# Reading a nanobody interface on YALI0F30899p

A glutamate on one helix of the Yarrowia protein YALI0F30899p is a meeting point for this nanobody's binding loops: CDR1, CDR2 and CDR3 all reach it. Around it lie a second helix, a short loop and the target's N-terminal tail.

Target sequence: MTHHKNNNKDNHDDELYIEVYQKYLEKAQRLIDEHKVLVVALSWSDACEEIKTCLQTIKGELEPFYLELDKEEAMDRVELQKAFVEITSSNAIPSVFVKGKHIGSGEEVMELFHDKKLSEVLAKAGVELPK

Starting nanobody: EVQLVESGGGLVQPGGSLRLSCAASGFTISYFTMSWVRQAPGKGLEWIGRIFVNGDTDYNPSLESLVTISRDNSKNTLYLQMNSLRAEDTATYYCARNKLGQLAPGISAIGYWGQGTTVTVSS

That glutamate is target E86. Residues are numbered sequentially along each chain, not by an antibody scheme. All structures and binding effects described here are computed predictions, and none has been measured. Each mutant is made from, and compared with, the current lead, meaning the best design so far.

## The tail, the helices and the loop

Q: Binder Y112, at the end of CDR3, rests against N8 in the target's tail. What does the replacement Y112L do?

A: It is predicted to be neutral, so the starting design remains the current lead. Leucine also lies against N8, which suggests that this contact does not need an aromatic ring.

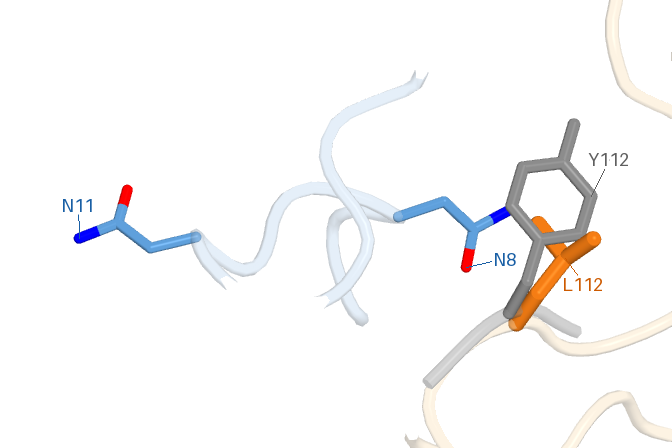
Y112L is shown near target N8 and N11, with the old side chain gray, the new one orange and target residues blue. Here and below, any dashes link polar atoms that lie close in one sampled model; the description keeps to bonds found in a majority of the models.

Q: In CDR1, binder Y31 lies along target Q22, L25 and E26, hydrogen bonding to E26 and, through its backbone, to target Y21. How does Y31S compare?

A: The mutant is predicted to bind more weakly and is set aside. Serine cannot be placed with confidence, but it is probably too short to cover the helix surface that tyrosine spans.

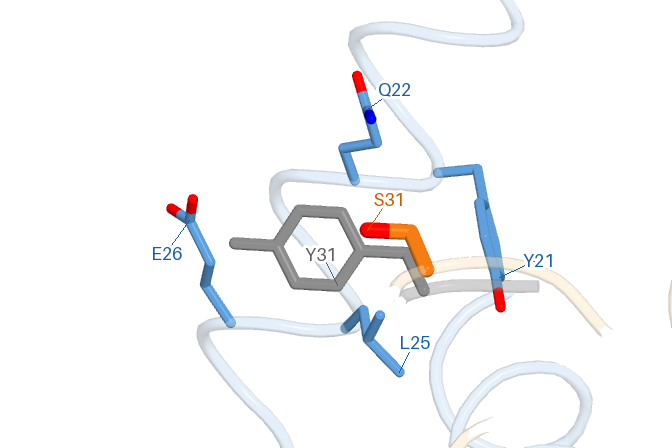
Y31S is shown with target Y21, Q22, L25 and E26.

Q: Binder L103 in CDR3 sits against target V85, S89, S90 and N91, where a helix runs into a loop. What follows from L103D?

A: Predicted affinity decreases sharply, and leucine stays. The model offers no reliable arrangement for this mutant. A likely cost is moving a charged carboxylate out of water and onto a surface that includes nonpolar V85.

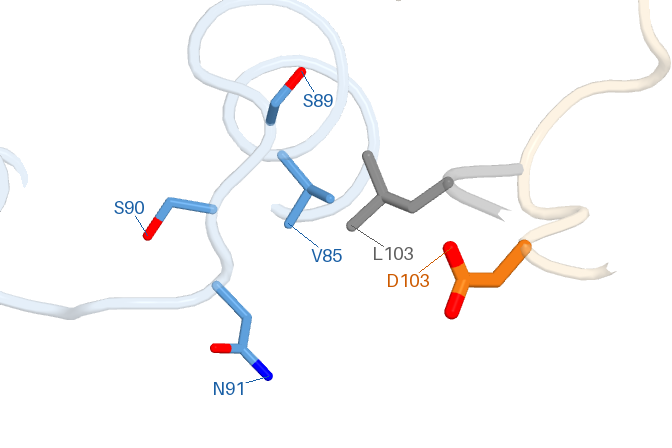
L103D appears beside target V85, S89, S90 and N91.

Q: Binder Y31 covers target Q22, L25 and E26, while V53 in CDR2 contacts target E86 and I87. What happens when Y31K and V53R are combined?

A: This mutant is a far poorer predicted binder, and neither replacement is kept. Both new side chains have uncertain positions. Nearby glutamates might seem to invite positive charges, but lost nonpolar packing may outweigh any attraction. The pair does not reveal each replacement's share.

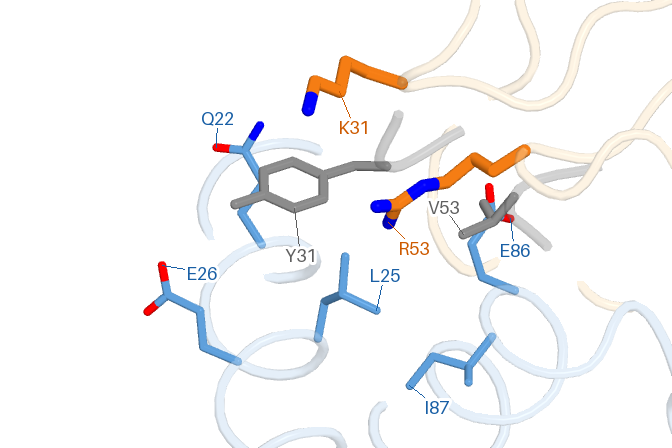
Y31K and V53R are drawn with target Q22, L25, E26, E86 and I87.

Q: The backbone of binder G111 in CDR3 hydrogen bonds to N11 in the target's tail. What is the effect of adding a methyl group with G111A?

A: Predicted affinity increases, and this mutant becomes the current lead. Alanine only grazes target N8 and the bond to N11 is gone, so the contacts do not explain the gain. One possibility is that alanine, which allows fewer backbone shapes than glycine, steadies the loop.

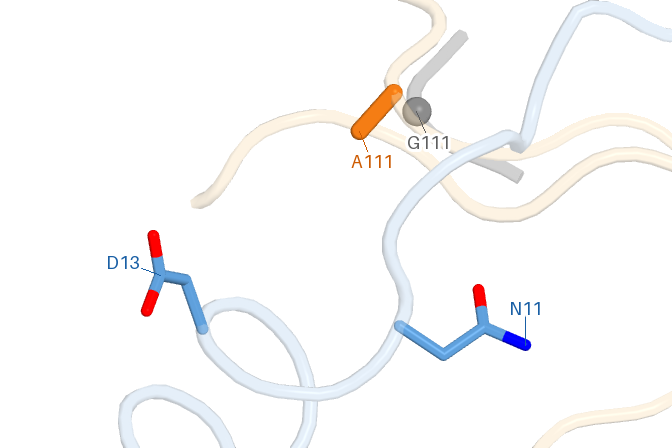
G111A is shown near target N11 and D13.

## CDR1 and CDR2 across the helices

Q: In the current lead, binder V53 touches target E86. Does the longer side chain of V53L make a difference?

A: Predicted affinity is about the same, so valine stays. Leucine reaches target L25 as well as E86. However, hydrogen bonds disappear between binder Y31 and target E26, the binder T33 backbone and target E86, and binder N54 and the target I87 backbone. These losses may offset the added packing.

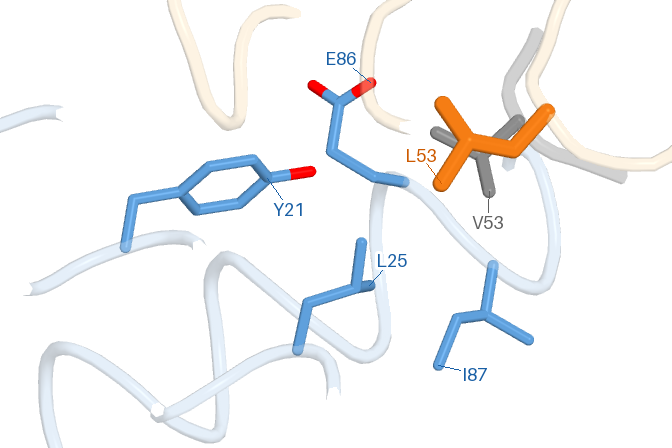
V53L is drawn among target Y21, L25, E86 and I87.

Q: Binder Y31 still leans on target Q22 and L25 and hydrogen bonds to E26 and Y21. How does Y31W fare?

A: The replacement is predicted to be neutral and is not carried forward. Tryptophan keeps the backbone bond to Y21 and covers Q22, L25 and E26 without hydrogen bonding to E26. Taken with serine's result, this suggests that a broad aromatic face matters more than the hydroxyl.

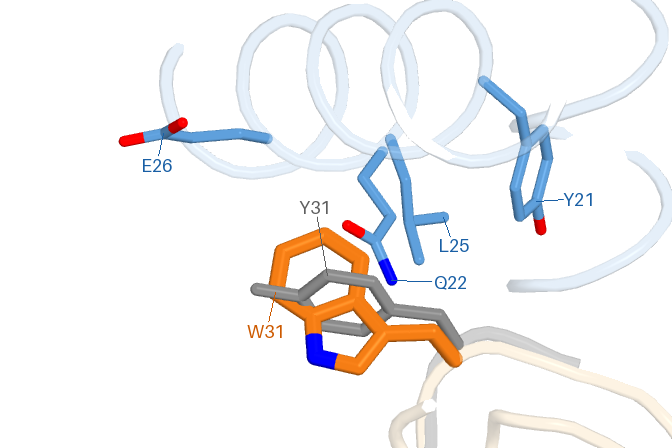
Y31W appears against target Y21, Q22, L25 and E26.

Q: In CDR2, binder F52 rests on target S89 and binder V53 on target E86. What do F52P and V53L do together?

A: The mutant is predicted to bind more tightly, and both replacements join G111A in the current lead. Proline makes only glancing contact with S89, while leucine spans target L25, E86 and I87. Binder T33 loses its backbone bond to E86, and binder N54 loses its contacts with I87.

Because V53L alone is predicted to be neutral in the same background, the gain appears to need proline, by itself or in partnership with leucine. Its restricted backbone may favor a suitable CDR2 shape.

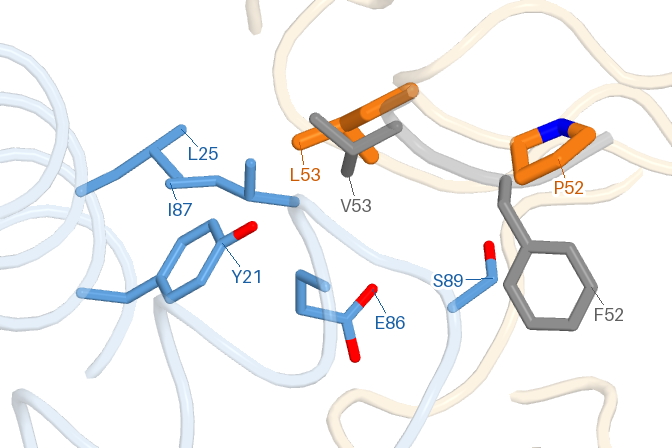
F52P and V53L are shown with target Y21, L25, E86, I87 and S89.

## The target loop around S89

Q: Binder L103 remains against target V85, S89, S90 and N91. What happens with the small, uncharged side chain of L103S?

A: Predicted affinity is much lower, so leucine is retained. Serine scarcely reaches V85, S89 and N91, and binder L100 loses a contact with target E86. Since both aspartate and serine are strongly disfavored, charge alone is an unlikely explanation. The position seems to need nonpolar bulk.

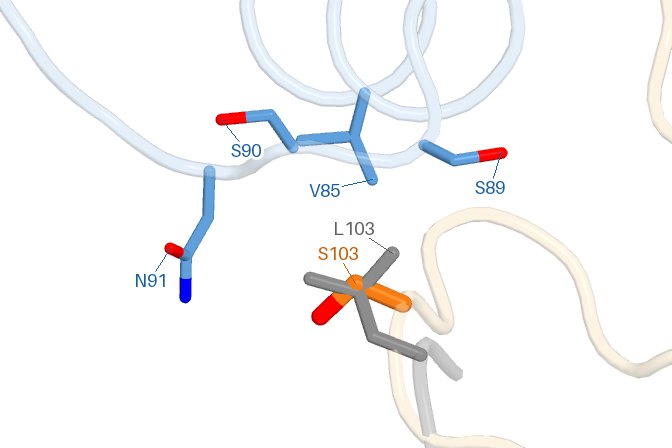
L103S is drawn beside target V85, S89, S90 and N91.

Q: Binder P52 only brushes target S89. What does an aromatic ring do here, in P52Y?

A: It makes a poorer predicted binder, and proline stays. Tyrosine settles against S89 and binder D56 gains a hydrogen bond to that serine, although binder L100 loses contact with target E86. The result fits the idea that proline's influence on loop shape outweighs direct contact at this position.

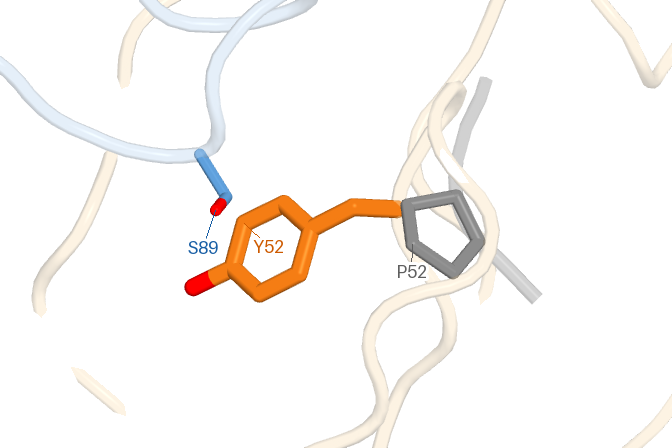
P52Y is shown next to target S89.

## The helix face around target Y21 and L25

Q: Binder Y31 contacts target Y21, Q22, L25 and E26, and binder L53 bridges target L25, E86 and I87. How does Y31R combined with L53F compare?

A: The pair is predicted to be strongly deleterious, leaving the current lead unchanged. Arginine keeps the backbone bond to Y21 and the contact with L25, hydrogen bonds to Q22 and forms a salt bridge with E26. Phenylalanine touches the same residues as leucine.

These plausible contacts do not account for the loss. Removing the ring at position 31 or crowding position 53 could contribute, but this mutant cannot separate the two.

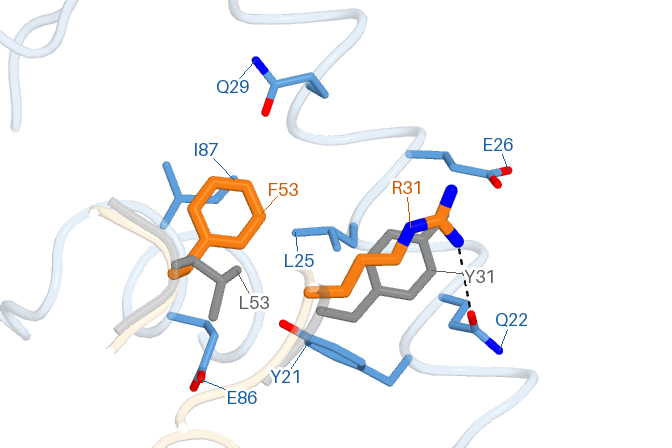
Y31R and L53F appear with target Y21, Q22, L25, E26, E86 and I87.

Q: Binder L53 lies among target L25, E86 and I87, a mix of acidic and nonpolar neighbors. What does L53K do on its own?

A: The mutant is predicted to bind far more weakly and is dropped. Lysine has no dependable modelled position. Its charge is probably poorly accommodated beside L25 and I87, despite the nearby glutamate, which would also fit the earlier mutant containing V53R.

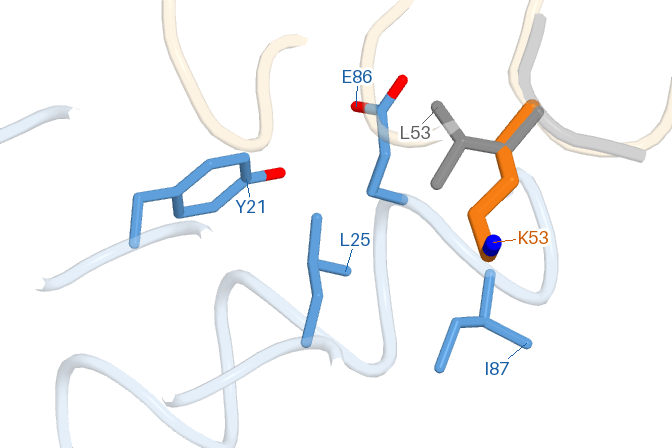
L53K is drawn among target Y21, L25, E86 and I87.

Q: Binder F32 in CDR1 presses against target I18 and Y21. What is the result of exchanging one hydrophobic residue for another in F32I?

A: Predicted affinity decreases steeply, so phenylalanine remains. Isoleucine's placement is uncertain. Its shorter, branched side chain probably cannot reproduce the fit of a flat ring against I18 and Y21.

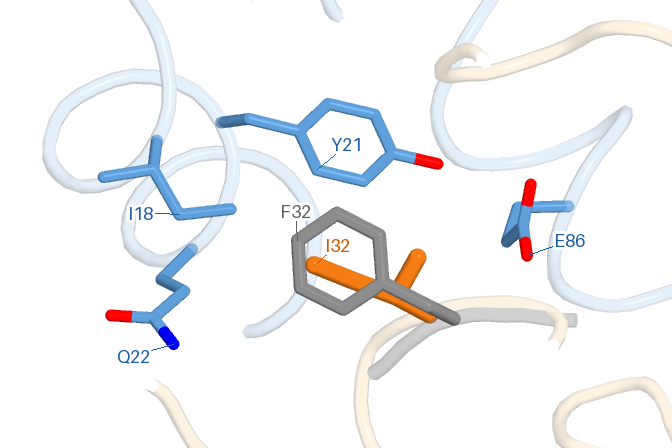
F32I is shown with target I18, Y21, Q22 and E86.

## CDR3 between the helices

Q: Binder L100 in CDR3 touches target Y17, Y21 and E86. How does L100P fare?

A: This mutant is a better predicted binder and becomes the current lead. Proline nestles against target I18, Y21 and K82. Elsewhere, binder Y31 gains packing against target E26, binder F32 against target Q22, and binder framework residue Q39 against target H3. Proline may both stiffen CDR3 and adjust how the whole nanobody sits.

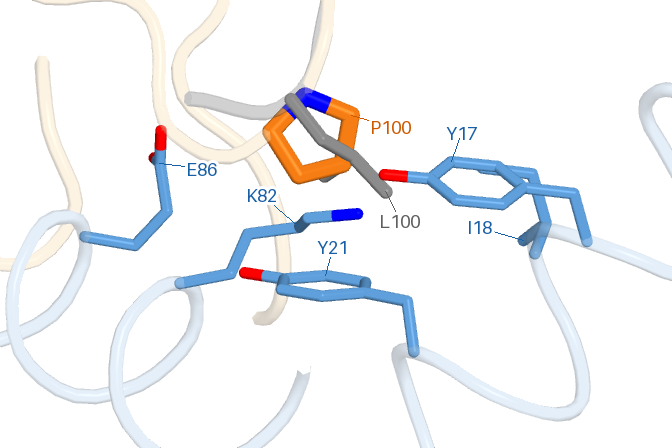
L100P appears among target Y17, I18, Y21, K82 and E86.

Q: Next door, binder G101 hydrogen bonds to target E86 through its backbone. What happens when G101H adds a side chain?

A: Predicted affinity is lower, and glycine is kept. Histidine preserves the backbone bond, adds its own hydrogen bond to E86 and contacts target Y21 and K82, while binder N54 gains a bond to the target T88 backbone. However, binder T33 loses its bond to E86, binder P100 leaves K82, and binder Q39 leaves target H3. Histidine may be competing for partners that other binder residues already serve well.

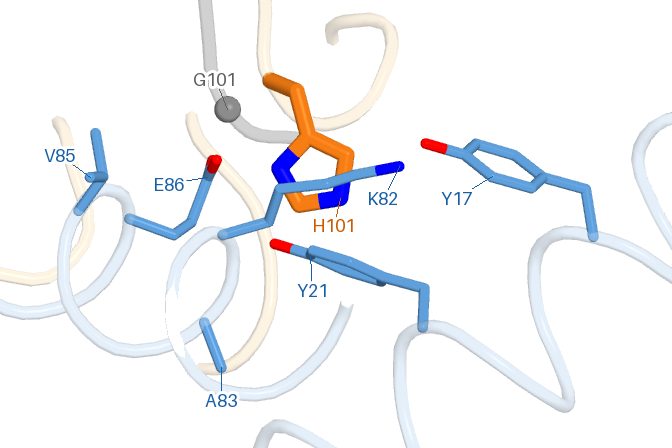
G101H is drawn with target Y21, K82, V85 and E86.

## The whole interface

The best design of the series carries F52P, V53L, L100P and G111A. It is predicted to bind far more tightly than the starting nanobody, and its interface is modelled with confidence.

Final nanobody: EVQLVESGGGLVQPGGSLRLSCAASGFTISYFTMSWVRQAPGKGLEWIGRIPLNGDTDYNPSLESLVTISRDNSKNTLYLQMNSLRAEDTATYYCARNKPGQLAPGISAIAYWGQGTTVTVSS

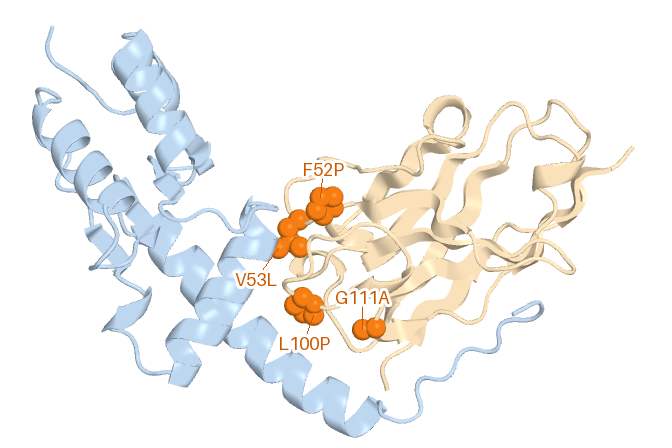
The final complex is shown with the target pale blue, the binder pale orange and the side chains that differ from the start as orange spheres.

On this target, the predictions favor well-fitted nonpolar packing around a hydrogen-bonded E86. In CDR1, that means tyrosine or tryptophan at binder position 31, over target Q22 and L25, and phenylalanine at 32, against target I18 and Y21. Binder position 53 suits an aliphatic residue such as leucine or valine, and 103 suits leucine beside target V85.

Binder T33 and the G101 backbone supply the hydrogen bonds to E86. Prolines at binder positions 52 and 100 and alanine at 111 are also favored, possibly because they restrain the loops. The target's tail meets the framework and binder position 112, which accepts either tyrosine or leucine.

The predictions argue against serine at 31, isoleucine at 32, tyrosine at 52, histidine at 101, positive charge at 53 and small polar or acidic residues at 103. They also caution against giving up a good fit for an extra hydrogen bond or salt bridge, since mutants that gain those contacts here can still be poorer predicted binders.